# Changing a minibinder against an EthD domain-containing protein

The binder covers a largely helical surface of an EthD domain-containing protein from Actinomycetes. Nonpolar side chains lie among charged and polar ones, with loops and a strand alongside.

Target sequence: MHDLYVLYNQPQDRESFDRHYTSKHIPLVRQLPLLQDFTWGKVAADAPDAHYLVARLTYASKADADNSLASVAGRASVQDLENFAQAGATVLNVPRERQE

Starting minibinder, 93 residues: SRLSEEELDRIARRLAAIMRRGFADEFEEASFDPDADASGFFFRSDRNFFAFFLRIALSDLPPEDRQAVLDRIADRLSDVLSDENLEAIRRIN

This is the structural model for those sequences.
Amino acid sequence: MHDLYVLYNQPQDRESFDRHYTSKHIPLVRQLPLLQDFTWGKVAADAPDAHYLVARLTYASKADADNSLASVAGRASVQDLENFAQAGATVLNVPRERQE
Amino acid sequence: SRLSEEELDRIARRLAAIMRRGFADEFEEASFDPDADASGFFFRSDRNFFAFFLRIALSDLPPEDRQAVLDRIADRLSDVLSDENLEAIRRIN
């Protein structure tokens, strides 16, 4: 299993971020090919340098994540970031470990 | 480089193939705007998506290996990209 974590920085306008993320961005992400699971949550700590929202996109492999991002739906999802994520975001590749 | 030449070539071949399949229409029309900036987030044009994709796809490699892979990707896409776009790929890291 392979996860992409998206760590969003604190937006200037949280209400605008939340509206767009829920109404526009999440539907785009759900169109991603090869995506096995998609979860997100707001960071519980509200400090100036804390991340605001963290998303996890789960794939079977790194290659599936790469192919998903390179797809038409992947392009649409990334292009949509400029509409709400102007404060920036970090994307992390995480090969998943699990308790046997 | 910490990866072998064979490993670097394998990664570059895989990513270049993905880019050919995923972005074929954009390759012929892409150009970089020398005055474009990143405004505190990812690039905002179609050619900036290539950079975003490669930064994410290579983010699991150390910087030396990223550069070696980028150079190989540019070489493999030289038949479909302009010289300006090939240079932009080499400068992503």

All structures and outcomes here are computed, with no laboratory measurement behind them. Each variant changes the binder and is compared with the parent, the best design so far.

## Ala57→Asp

Binder Ala57, in helix 2, makes a backbone hydrogen bond with target Lys62. What is the predicted consequence of aspartate here?

Greatly reduced binding. The binder no longer has a reliable placement on the target, perhaps because this spot cannot accommodate a negative charge.

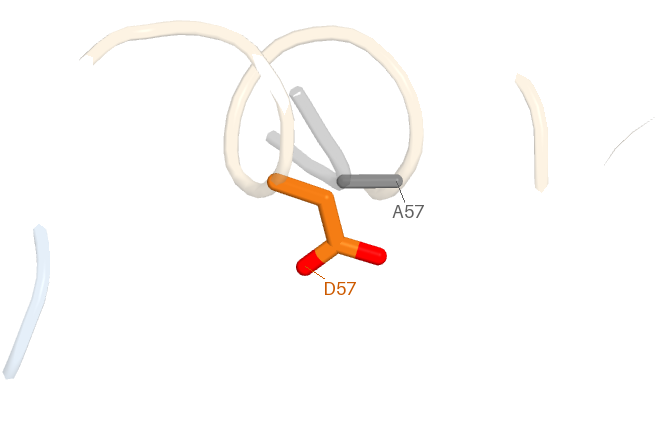
Ala57→Asp, with the parent overlaid on the new pose: the old side chain is gray and the new orange, while target residues, otherwise blue, are too distant to appear. Each close-up shows one of several predicted models, with close polar atoms joined by dashes; some don't hold up in repeat predictions, and the text doesn't count them.

## Arg47→Ser/Ser59→Phe

In helix 2, Arg47 has no steady target contact, while Ser59 hydrogen-bonds to target Asn93. Is this variant a predicted improvement?

No, it is a large step backward. Phe59 only grazes target Val91, Leu92 and Asn93, and binder Phe42 leaves target Leu81. The ring may fit poorly beside the strand, but either change could be responsible.

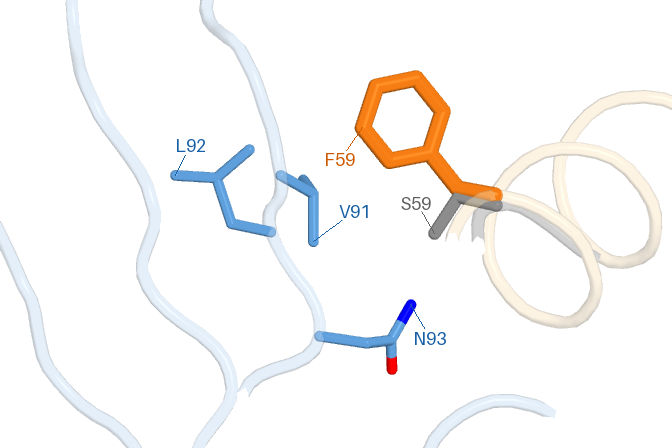
Ser59→Phe beside target Val91, Leu92 and Asn93.

## Asp60→Tyr

Loop residue Asp60 lightly brushes target Lys62 and Asn93. What is tyrosine expected to do to binding?

Likely diminish it sharply, with no dependable bound arrangement. A small acid may suit the neighboring target lysine better than a bulky, neutral ring does.

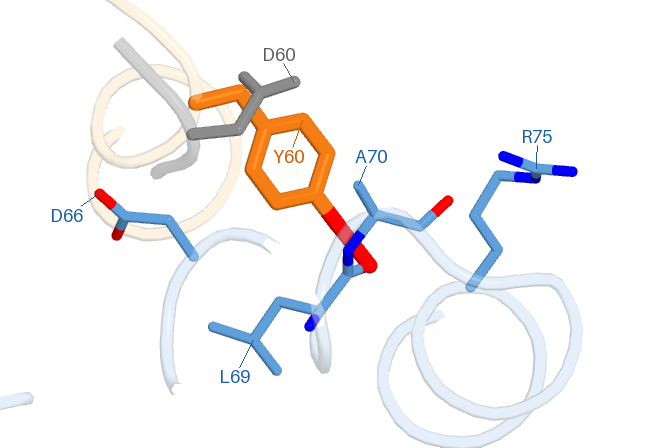
Asp60→Tyr, with the parent overlaid on the new pose, and target Asp66, Leu69, Ala70 and Arg75.

## Ala57→Trp

Tryptophan replaces the alanine that shares a backbone hydrogen bond with target Lys62. True or false: this would favor modelled binding?

False; it is predicted to disfavor binding strongly. Trp57 keeps the bond and rests against target Asp66 and Ala70, but the binder shifts, and its Phe53 leaves those same residues for target Arg75. The large ring probably displaces Phe53.

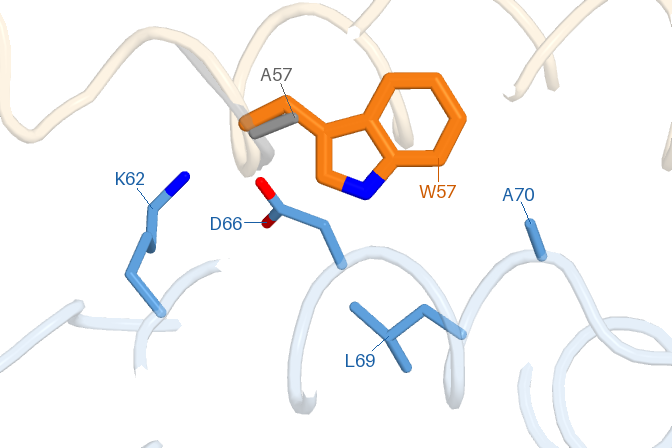
Ala57→Trp among target Lys62, Asp66, Leu69 and Ala70.

## Phe42→Trp

Loop residue Phe42 lies against target Leu81 and Ala89. What follows from enlarging its ring?

Essentially unaltered predicted binding. Trp42 only skims target Ala89, suggesting that the original packing contributes little.

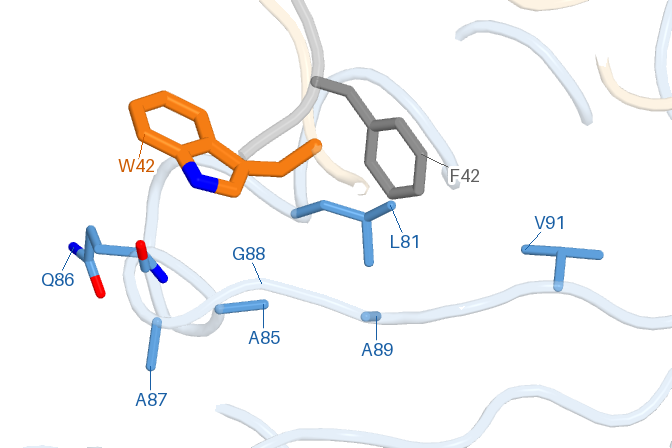
Phe42→Trp near target Leu81, Ala85 through Ala89, and Val91.

## Phe42→Val

Valine removes the ring that meets target Leu81 and Ala89. Does this improve on the parent?

No, it is computed to be on par. Val42 hardly reaches target Gln86, while binder Phe43 gains contact with target Val78. With larger and smaller side chains both tolerated, this position appears peripheral.

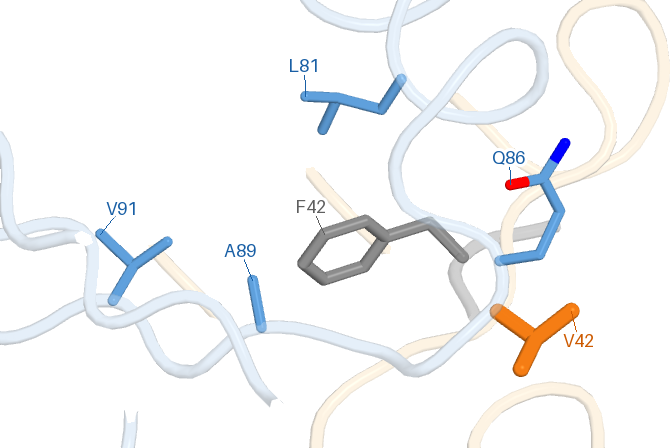
Phe42→Val near target Leu81, Gln86, Ala89 and Val91.

## Phe41→Tyr/Phe49→Lys

Loop residue Phe41 grazes target Gly88, and Phe49 in helix 2 sits against target Arg75 and Val78. What are these changes likely to do to binding?

Next to nothing, by prediction. Neither new side chain holds a steady contact, but target Arg75 gains a backbone hydrogen bond with binder Gly22 and packing from binder Phe23. These may offset the lost ring.

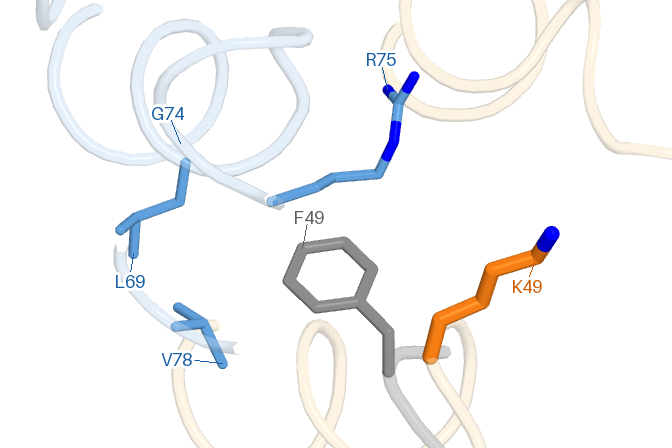
Phe49→Lys with target Leu69, Gly74, Arg75 and Val78.

## Phe53→Asp

Phe53, in helix 2, nestles against target Asp66, Leu69 and Ala70. True or false: aspartate would favor binding?

False; predicted binding falls steeply, and the binder's position becomes uncertain. The change removes a hydrophobic ring and puts an acid near target Asp66, and both effects plausibly hurt.

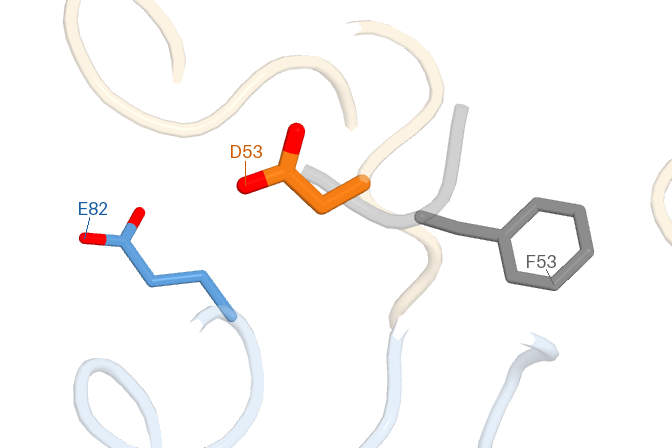
Phe53→Asp, with the parent overlaid on the new pose, and target Glu82.

## Ile18→His

Ile18, in helix 1, leans on target Asp66 and Asn67. What is the consequence of histidine?

Reduced predicted binding. His18 hydrogen-bonds to target Asn67 and touches target Ala70, but binder Arg21 and Phe23 lose their respective contacts with those residues. Binder Glu26 also stops packing against target Arg75. The polar ring seems to compete with its neighbors.

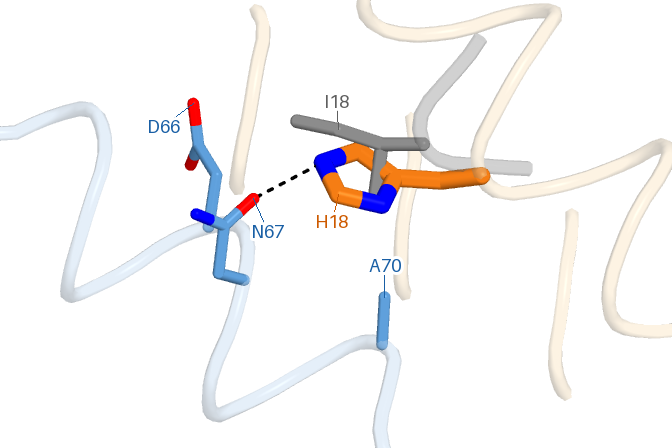
Ile18→His beside target Asp66, Asn67 and Ala70.

## Ser59→Asp

Aspartate replaces the helix 2 serine that hydrogen-bonds to target Asn93. Is this an improvement?

No, the prediction is about level. Asp59 only brushes target Val91 and Asn93, so the serine's hydrogen bond looks dispensable.

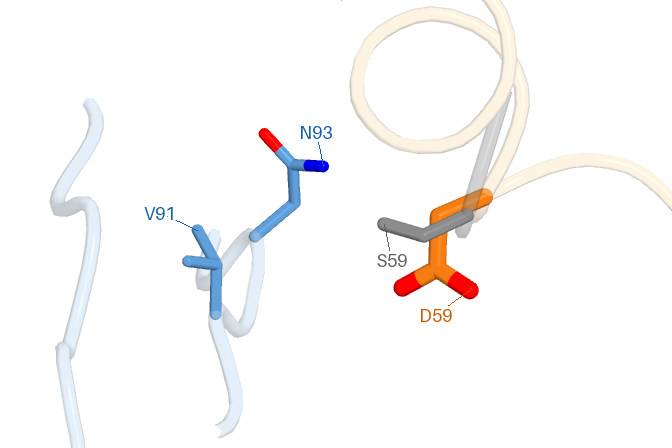
Ser59→Asp beside target Val91 and Asn93.

## Met19→Val

Met19 sits in helix 1 without a steady target contact. What is valine likely to do to binding?

It is predicted to enhance it, and this variant becomes the parent. Val19 makes no steady contact either. Binder Phe49 takes over from Phe23 against target Ala70, and binder Glu26 loses its packing against target Arg75. The shorter side chain may alter how the helices settle, though the contacts do not clearly explain the gain.

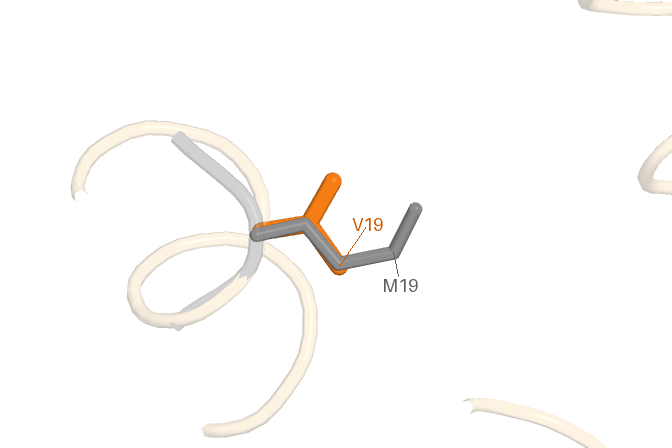
Met19→Val, with no target residue near enough to show.

## Arg21→Glu/Ser39→Asn

Arg21, in helix 1, hydrogen-bonds to target Asn67, while loop residue Ser39 has no regular target partner. True or false: these changes would favor binding?

False; modelled binding is about the same. Neither new residue engages the target steadily. Binder Asp25 forms a salt bridge with target Arg75, possibly compensating, and binder Phe23 replaces Phe49 against target Ala70.

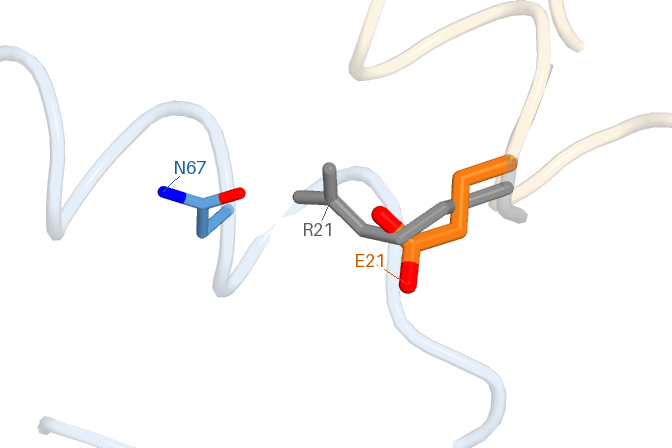
Arg21→Glu near target Asn67.

## Phe41→Tyr

In this parent, loop residue Phe41 skims target Asn9, Gly88 and Ala89. What results from adding a hydroxyl to its ring?

Much the same predicted binding. Tyr41 has no lasting target contact, which fits a position on the fringe of the interface.

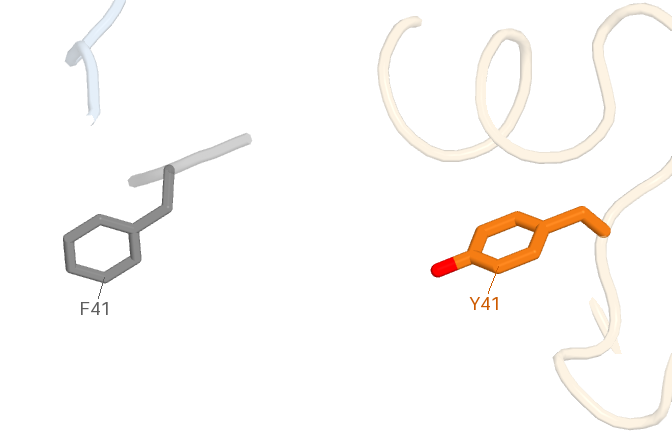
Phe41→Tyr, with the parent overlaid on the new pose and no target residue near enough to show.

## Arg13→Ala/Gly22→Asn

In helix 1, Arg13 has no steady target contact, and Gly22 makes a backbone hydrogen bond with target Arg75. Does this variant improve on the parent?

Yes, it is a predicted improvement, and both changes carry forward alongside Val19. Ala13 still lacks a target partner. Binder Asn22 and Phe23 settle against target Ala70 as Phe49 leaves it, and binder Arg44 gains a salt bridge with target Glu82. Asparagine may fill space that glycine leaves empty, but neither change is tested alone.

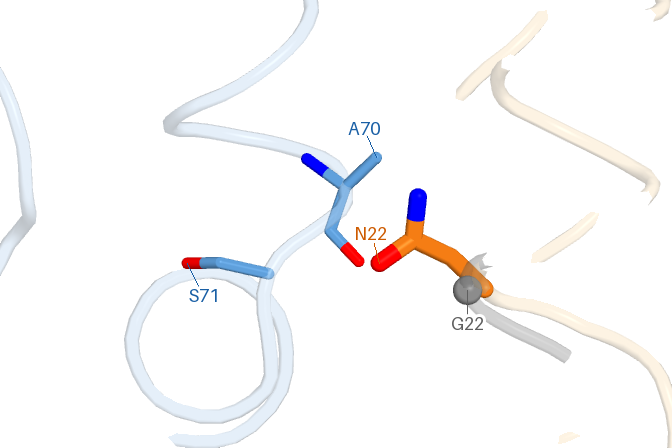
Gly22→Asn beside target Ala70 and Ser71.

## Ile56→Val

Ile56, in helix 2, contacts target Leu69 and Val91 and makes a backbone hydrogen bond with target Asn93. What is valine expected to do to binding?

Likely nothing. Val56 preserves all these contacts, so a slightly smaller branched hydrophobe appears sufficient. The parent keeps isoleucine.

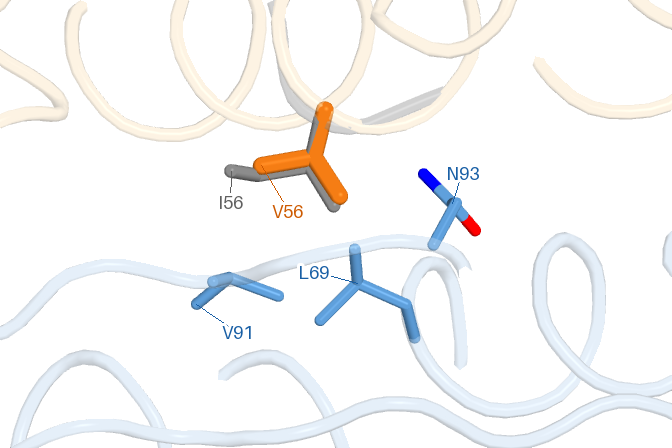
Ile56→Val among target Leu69, Val91 and Asn93.

## Phe53→Asp in the current parent

Binder Phe53 still covers target Asp66, Leu69 and Ala70. True or false: in this background, aspartate would favor binding?

False; computed binding is again far worse, with no reliable placement. The gains elsewhere apparently cannot replace this hydrophobic anchor.

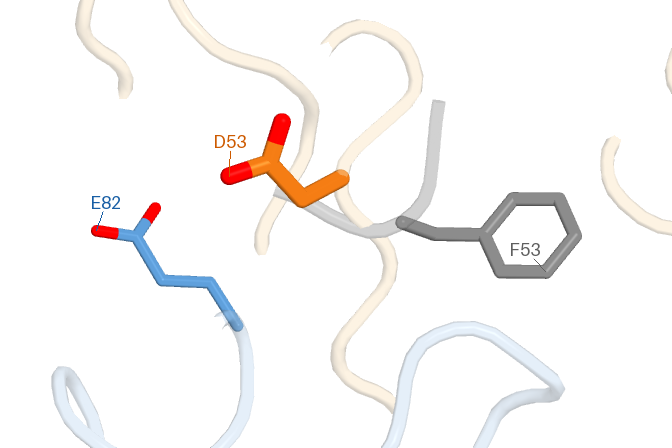
Phe53→Asp, with the current parent overlaid on the new pose, and target Glu82.

## Arg44→Lys/Ala57→Ser

Loop residue Arg44 meets target Glu82 through packing, a salt bridge and a backbone hydrogen bond. Binder Ala57 has its backbone bond with target Lys62. What is the consequence of changing both?

Roughly unaltered predicted binding, so the parent stays. Lys44 has no steady contact, and binder Leu15 leaves target Asp66. Ser57 keeps the backbone bond and adds a hydrogen bond to Asp66. Small, neutral serine seems to fit where aspartate and tryptophan do not, although the paired changes could offset each other.

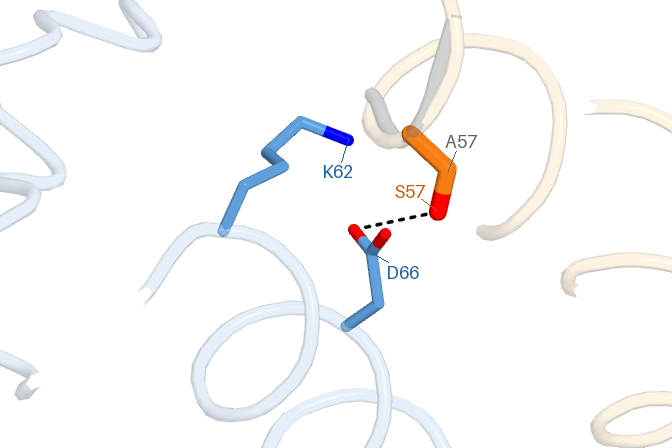
Ala57→Ser beside target Lys62 and Asp66.

## What this target wants from a binder

The best design carries Arg13→Ala/Met19→Val/Gly22→Asn. It is predicted to bind far better than the starting design, and its interface is modelled with confidence.

Final sequence: SRLSEEELDRIAARLAAIVRRNFADEFEEASFDPDADASGFFFRSDRNFFAFFLRIALSDLPPEDRQAVLDRIADRLSDVLSDENLEAIRRIN

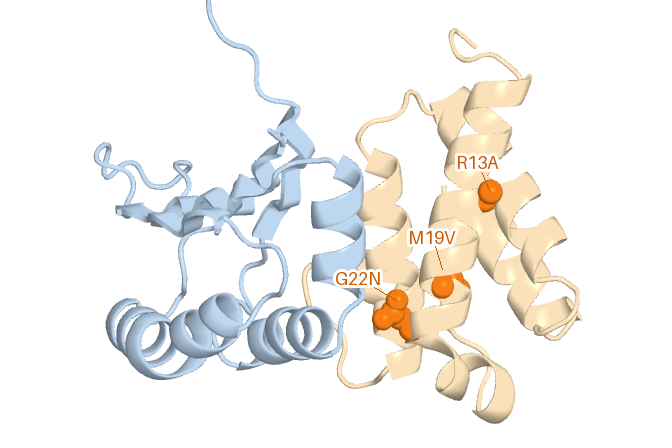
The final complex, with the target pale blue, the binder pale orange and side chains that differ from the start as orange spheres.

The predictions favor a hydrophobic face on binder helix 2. Phe53 covers target Asp66, Leu69 and Ala70, while isoleucine or valine at 56 meets target Leu69 and Val91. Position 57 suits a small, uncharged residue. In helix 1, they favor Ile18 against target Asp66 and Asn67, valine at 19, and Asn22 together with Ala13.

Complementary charges surround this core in the final model: binder Arg14 pairs with target Asp66, Glu26 and Asp46 with target Arg75, Arg44 with target Glu82, and Asp60 with target Lys62. Not every bridge looks essential, since the variant that loses the one from Arg44 stays level. Binder positions 41 and 42 tolerate the changes tried, as do 21 and 49 within paired changes.

The predictions disfavor aspartate at 53 or 57, tryptophan at 57, tyrosine at 60, histidine at 18, and the combination Arg47→Ser/Ser59→Phe.